# A minibinder on the face of a cupin domain

Our starting design is an 85-residue minibinder that lays its second and third helices across the strands of its target, the C-terminal cupin domain of a type II phosphomannose isomerase from Aquabacterium.

Starting design: GFTKEDIEVMERNPELGIFLKARLRLAEILLESGLSIKEIIKIVRKLAKSKGLYEKYNKEDVEYLLKVFKRQLEKIDEKRKRKKR

Target: MSPTDLPAAAHLDEAEQRPWGSFEVLAERPAIKLKRLDVQPGARLSLQRHRLRHEHWFVIDGLAEVEVDGTPCTLGPGDSINVPLGAWHRLANIGQGPLTLIEIQTGSGLREDDIERAADDYGRHLPGAAS

Every structure and outcome here reflects a computed view of the interface, with no laboratory measurement behind it.

From helix 2, binder L26, I29 and L30 cover a largely hydrophobic patch formed by target L34, H56, F58, I102 and I104. Helix 3 adds the nonpolar I43 and L47. Around them, binder E39, K46 and K51 form salt bridges with target R29, D13 and D61, respectively. Each step mutates the working design, the best so far, and is compared with it.

## Step 1: R25→Y and L47→M

We begin with R25→Y and L47→M, which come out far behind in the prediction. Binder R25 had leaned on target F58 and hydrogen-bonded to the backbone of target G78, while binder L47 met target R36 and I102. The variant cannot be placed reliably, and we cannot tell which mutation is responsible.

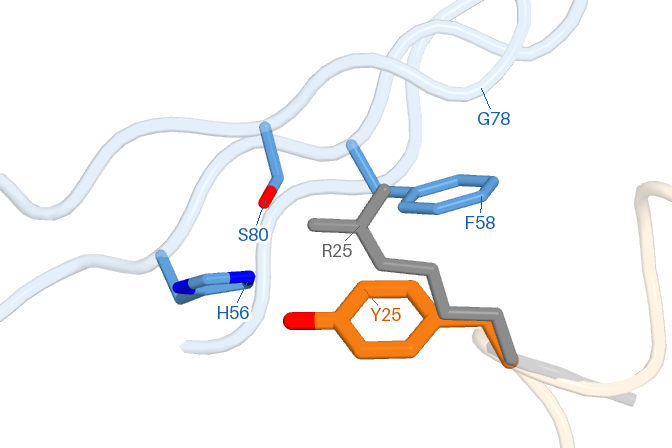
R25→Y, with the old side chain gray, the new one orange, and target H56, F58, G78 and S80 blue. Dashes in these pictures mark polar contacts in a single prediction; the discussion ignores those that don't recur across predictions.

## Step 2: L53→I

L53→I is predicted to boost binding greatly. Neither side chain at this loop position keeps contact with the target, so the effect is presumably indirect. Binder I29 gains target I104, and binder K51 settles against target D61, though also near the like charge of target R36. Binder L35 and I43 let go of target I32 and L26, respectively. We carry L53→I forward.

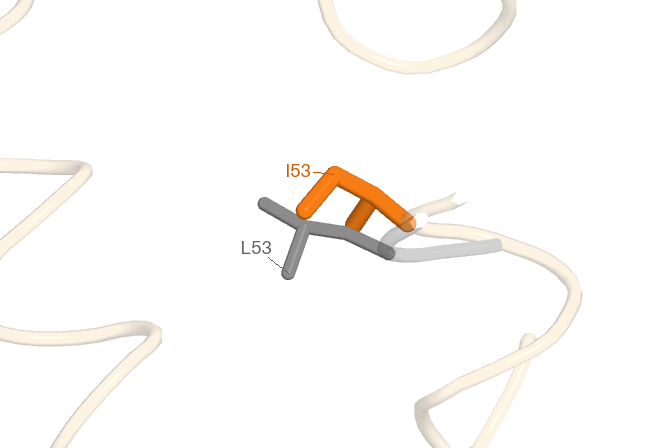
L53→I, with the old binder laid onto the new pose and no target residue close enough to draw.

## Step 3: I29→E and S50→H

Together, I29→E and S50→H are predicted to be harmful. Binder position 29 trades target I104 for F58 and adds a hydrogen bond to target H56. Binder H50 keeps serine's hydrogen bond to target R36 and adds one to target D38. The cost of putting a charge beside a hydrophobic patch may outweigh these new bonds, though neither mutation is isolated.

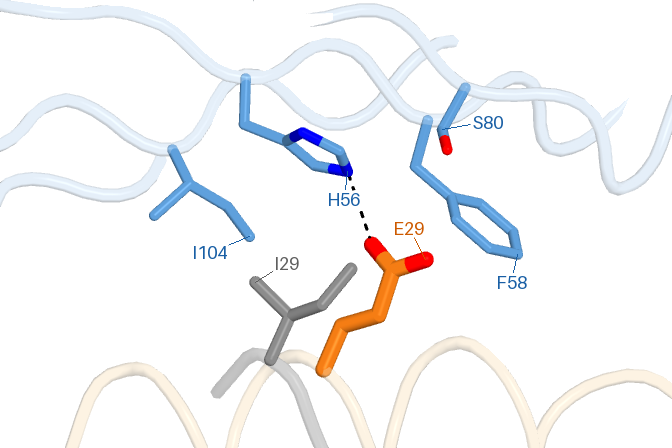
I29→E beside target H56, F58, S80 and I104.

## Step 4: L30→H and K51→W

With L30→H and K51→W, we expect a much weaker binder. Binder L30 had rested on target L34 and I104, and binder K51 had paired with target D61 while hydrogen-bonding to target T100. Now no convincing arrangement emerges. Added polarity in the patch or the loss of a charge pair could each explain that.

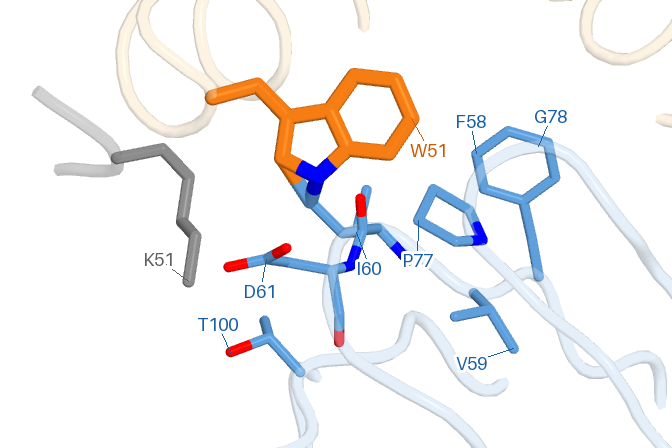
K51→W among target residues including I60, D61 and T100.

## Step 5: I7→E

I7→E comes out behind in the prediction. This helix 1 position stays off the target, and the contacts gained elsewhere, binder I43 with target L26 and binder L47 with target R36, do not explain the loss.

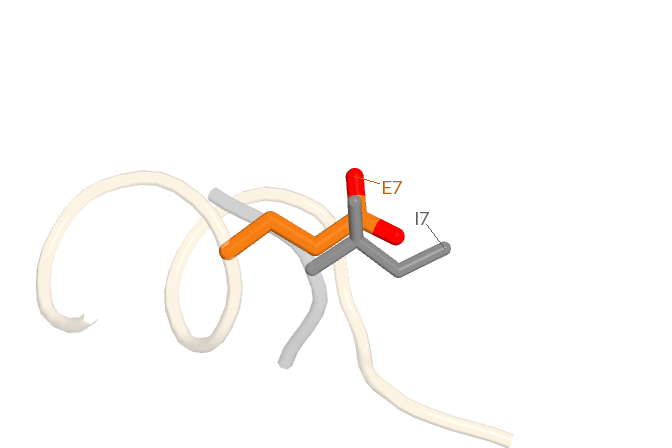
I7→E, with no target residue near enough to show.

## Step 6: E15→K and K38→E

The charge reversals E15→K and K38→E are predicted to diminish binding sharply. Neither position, in helices 2 and 3 respectively, engages the target before or after. Binder S50 loses its hydrogen bond to target R36, while binder G34 and L35 pick up target R29 and I32. These shifts offer no clear reason for so large a drop.

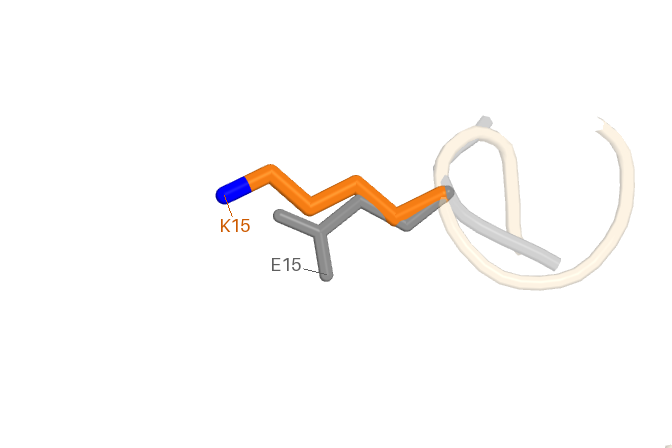
E15→K, with the old binder overlaid on the new pose and no target residue within drawing range.

## Step 7: E8→K and I29→E

The variant carrying E8→K and I29→E is predicted to bind far more weakly. Binder position 8, in helix 1, has no lasting partner on the target. Binder E29 hydrogen-bonds to target H56 and S80 and touches F58, but again gives up target I104. Both pairs containing this glutamate fall behind, suggesting that its hydrogen bonds poorly replace isoleucine's nonpolar contact.

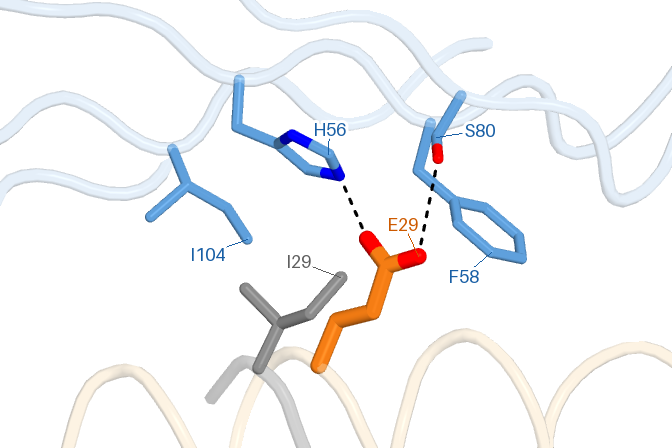
I29→E with target H56, F58, S80 and I104 around it.

## Step 8: R23→Y and K51→Y

Introducing tyrosines through R23→Y and K51→Y is predicted to be very harmful. Binder R23 had lain against target I60, next to the salt bridge between binder K51 and target D61. The binder's placement now becomes uncertain. Tyrosine cannot supply that bridge's positive charge, which is one plausible cause.

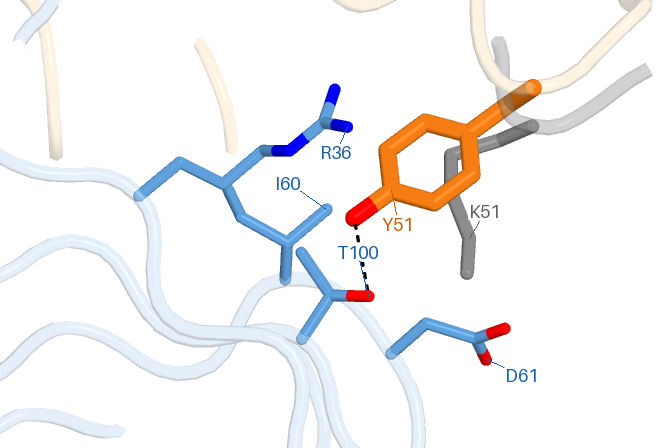
K51→Y near target R36, I60, D61 and T100.

## Step 9: L26→A and L30→A

Trimming the binder with L26→A and L30→A leaves it far behind in the prediction. Binder A26 keeps target F58 but loses I102. Binder A30 loses target L34 and I104 and only grazes I32. Elsewhere, binder F19 and A22 meet the target loop at G78, and binder R23 leaves target I60. Alanines appear too short to cover the patch, so the helix may settle differently.

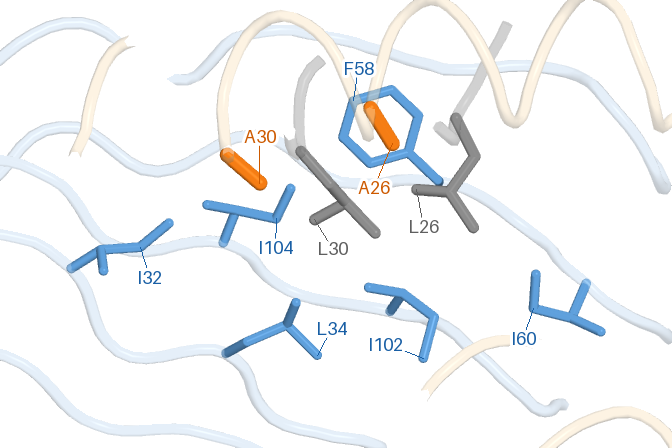
L26→A and L30→A over target I32, L34, F58, I60, I102 and I104.

## Step 10: L47→W

L47→W alone is expected to make a far weaker binder. In the working design, this helix 3 leucine fits against target I60 and I102. With tryptophan, the prediction finds no dependable way to seat the binder. Both residues are hydrophobic, so size or shape is the likely problem.

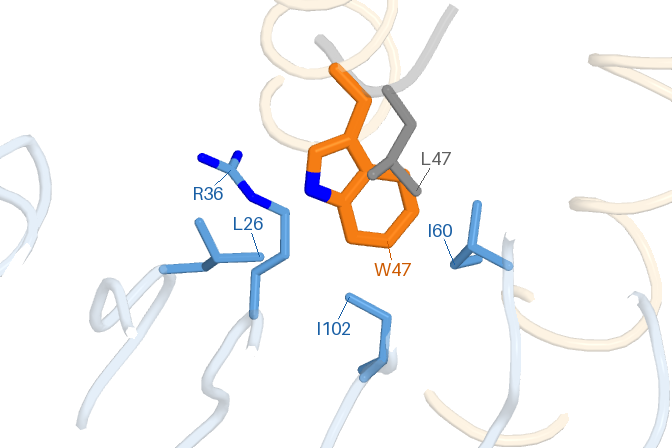
L47→W facing target L26, R36, I60 and I102.

## Step 11: S33→F

S33→F is predicted to diminish binding. At the end of helix 2, serine touches target I32, whereas phenylalanine also reaches target I104 and T106. Meanwhile, binder I29 loses its hold on target I104. The ring may be displacing a useful neighbour, so a wider reach need not mean a better fit.

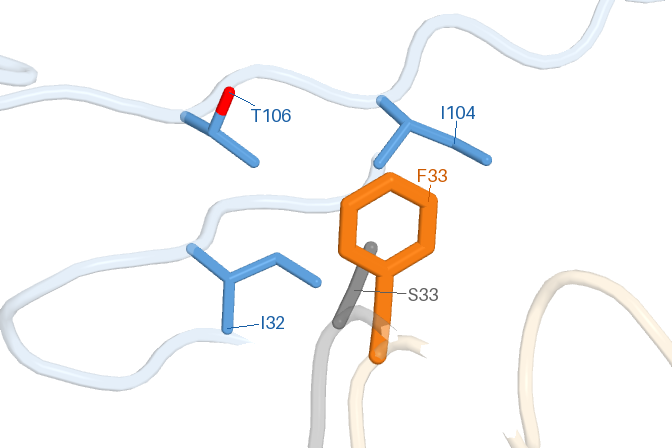
S33→F alongside target I32, I104 and T106.

## Step 12: E39→N

With E39→N, the design is predicted to bind much more weakly. The helix 3 glutamate had formed a salt bridge with target R29, and the shorter, neutral asparagine finds no regular partner. Binder L35 regains target I32, evidently without compensating. Because this mutation comes alone, it is good evidence that the charge pair matters.

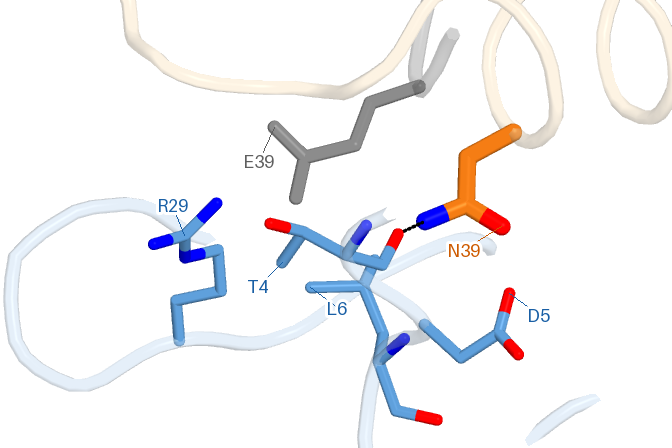
E39→N with target T4, D5, L6 and R29.

## Step 13: E39→N and K51→H

Combining E39→N with K51→H is predicted to be severely harmful. The pair removes the helix 3 charges that had engaged target R29 and D61, and the binder has no well-defined position. E39→N alone still allowed one, so losing binder K51 probably adds to the damage.

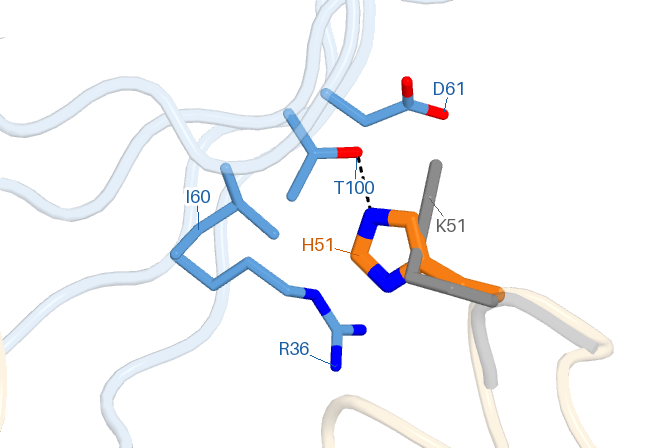
K51→H beside target R36, I60, D61 and T100.

## Step 14: E15→K and S50→H

Together, E15→K and S50→H come out ahead in the prediction. Where serine hydrogen-bonded only to target R36, binder H50 bonds to and rests against both R36 and D38. Binder L47 also meets target R36, and binder K51 no longer crowds that positive charge. Binder K15 stays off the target.

Histidine's longer, polar side chain is an appealing explanation, but it is never tested alone. Both mutations appeared in losing pairs, which casts suspicion on their earlier partners, I29→E and K38→E. E15→K and S50→H join L53→I in the working design.

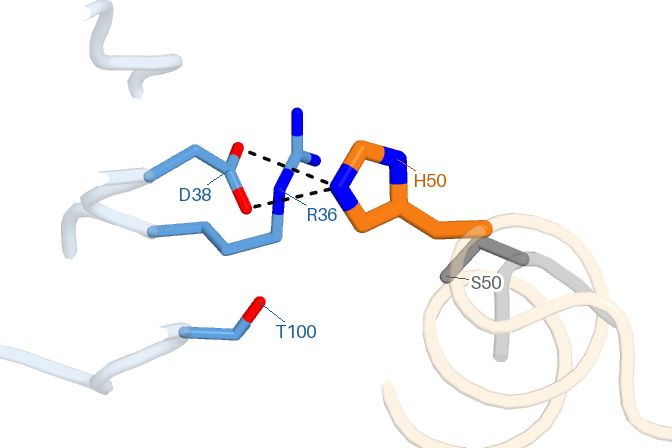
S50→H facing target R36, D38 and T100.

## Step 15: L26→F and L30→M

L26→F with L30→M is predicted to weaken binding greatly. Binder F26 keeps target F58 and I102 and adds I104, while binder M30 loses target I104 and retains L34. Binder R25 also loses its hydrogen bond to the backbone of target G78. The side chains remain hydrophobic, so the patch seems sensitive to shape.

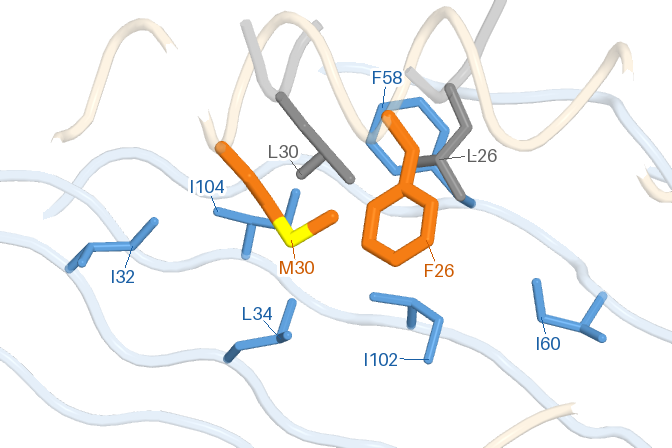
L26→F and L30→M against target I32, L34, F58, I60, I102 and I104.

## Step 16: L30→R and H50→R

Introducing arginines through L30→R and H50→R puts the design far behind in the prediction. No trustworthy complex emerges. Binder position 30 had faced target L34 and I104, a poor setting for a charge. At binder position 50, arginine might pair with target D38 but could repel target R36. Either mutation may contribute.

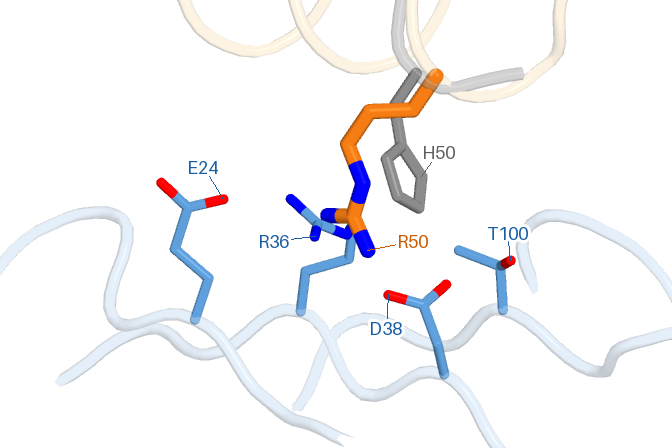
H50→R, with the variant laid onto the earlier design's pose, near target E24, R36, D38 and T100.

## Step 17: R23→A and E39→G

After R23→A and E39→G, a much weaker binder is expected. Binder position 23 loses target I60, and position 39 loses its salt bridge with target R29. Binder I18 and F19 gain target P77 and I60, apparently to little avail. The result fits the earlier loss of that bridge, and glycine may also loosen helix 3.

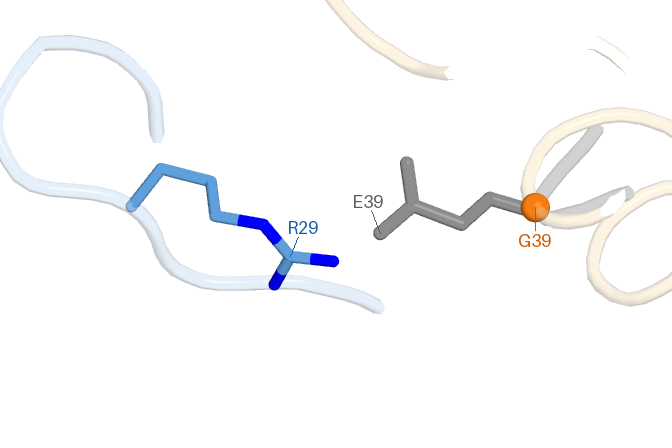
E39→G opposite target R29.

## Step 18: R23→F and S33→I

R23→F and S33→I are jointly predicted to be helpful. Binder F23 keeps the contact with target I60, now through a nonpolar ring. Binder I33 sits against target I32, which serine had only brushed. Further along helix 2, binder K15 gains a salt bridge with target D61, and binder I18 and F19 meet target P77 and I60.

Both new side chains plausibly suit their hydrophobic partners, and isoleucine may fit position 33 where phenylalanine was too bulky. We cannot divide the credit, and both are kept.

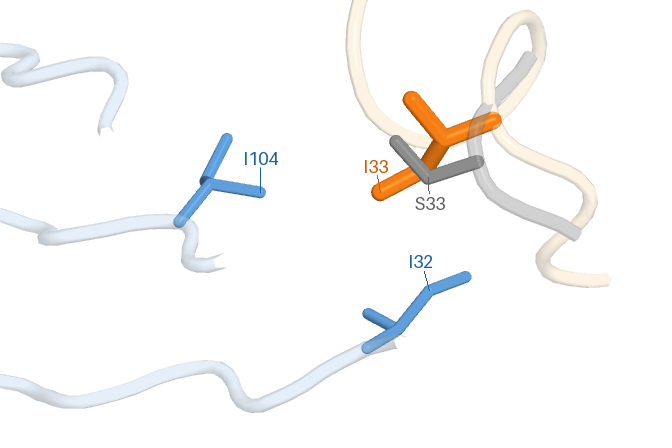
S33→I next to target I32 and I104.

## The design with E15→K, R23→F, S33→I, S50→H and L53→I

These mutations give the best design overall. It is predicted to bind far more tightly than the starting design, and its interface is modelled with confidence.

Final design: GFTKEDIEVMERNPKLGIFLKAFLRLAEILLEIGLSIKEIIKIVRKLAKHKGIYEKYNKEDVEYLLKVFKRQLEKIDEKRKRKKR

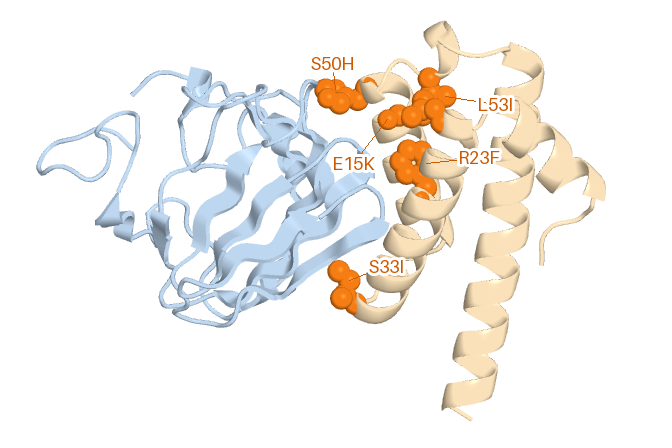
The whole final complex, with the target pale blue, the binder pale orange and the side chains that differ from the start as orange spheres.

## What this target wants

At the centre, the predictions favor medium-sized aliphatic side chains. Binder L26, I29, L30, I43 and L47 cover target L34, F58 and I102. Beside them, the predictions favor F23 and I33 as a pair, against target I60 and I32, while binder R25 reaches the backbone of target G78.

At the rim, they favor complementary polar groups. The clearest case is a glutamate at binder position 39 for target R29. The best design also places binder K15 and K51 by target D61, binder K46 by target D13 and E24, and binder H50 across target R36 and D38. Away from the target, isoleucine is favored over leucine at binder position 53 and over glutamate at position 7.

The predictions argue against removing the charge at binder position 39, and against large rings at 33 or 47. With less certainty, because those mutations came in pairs, they also disfavor replacing binder K51, putting a charge at 29 or 30, and shrinking or reshaping the binder's leucines at 26 and 30.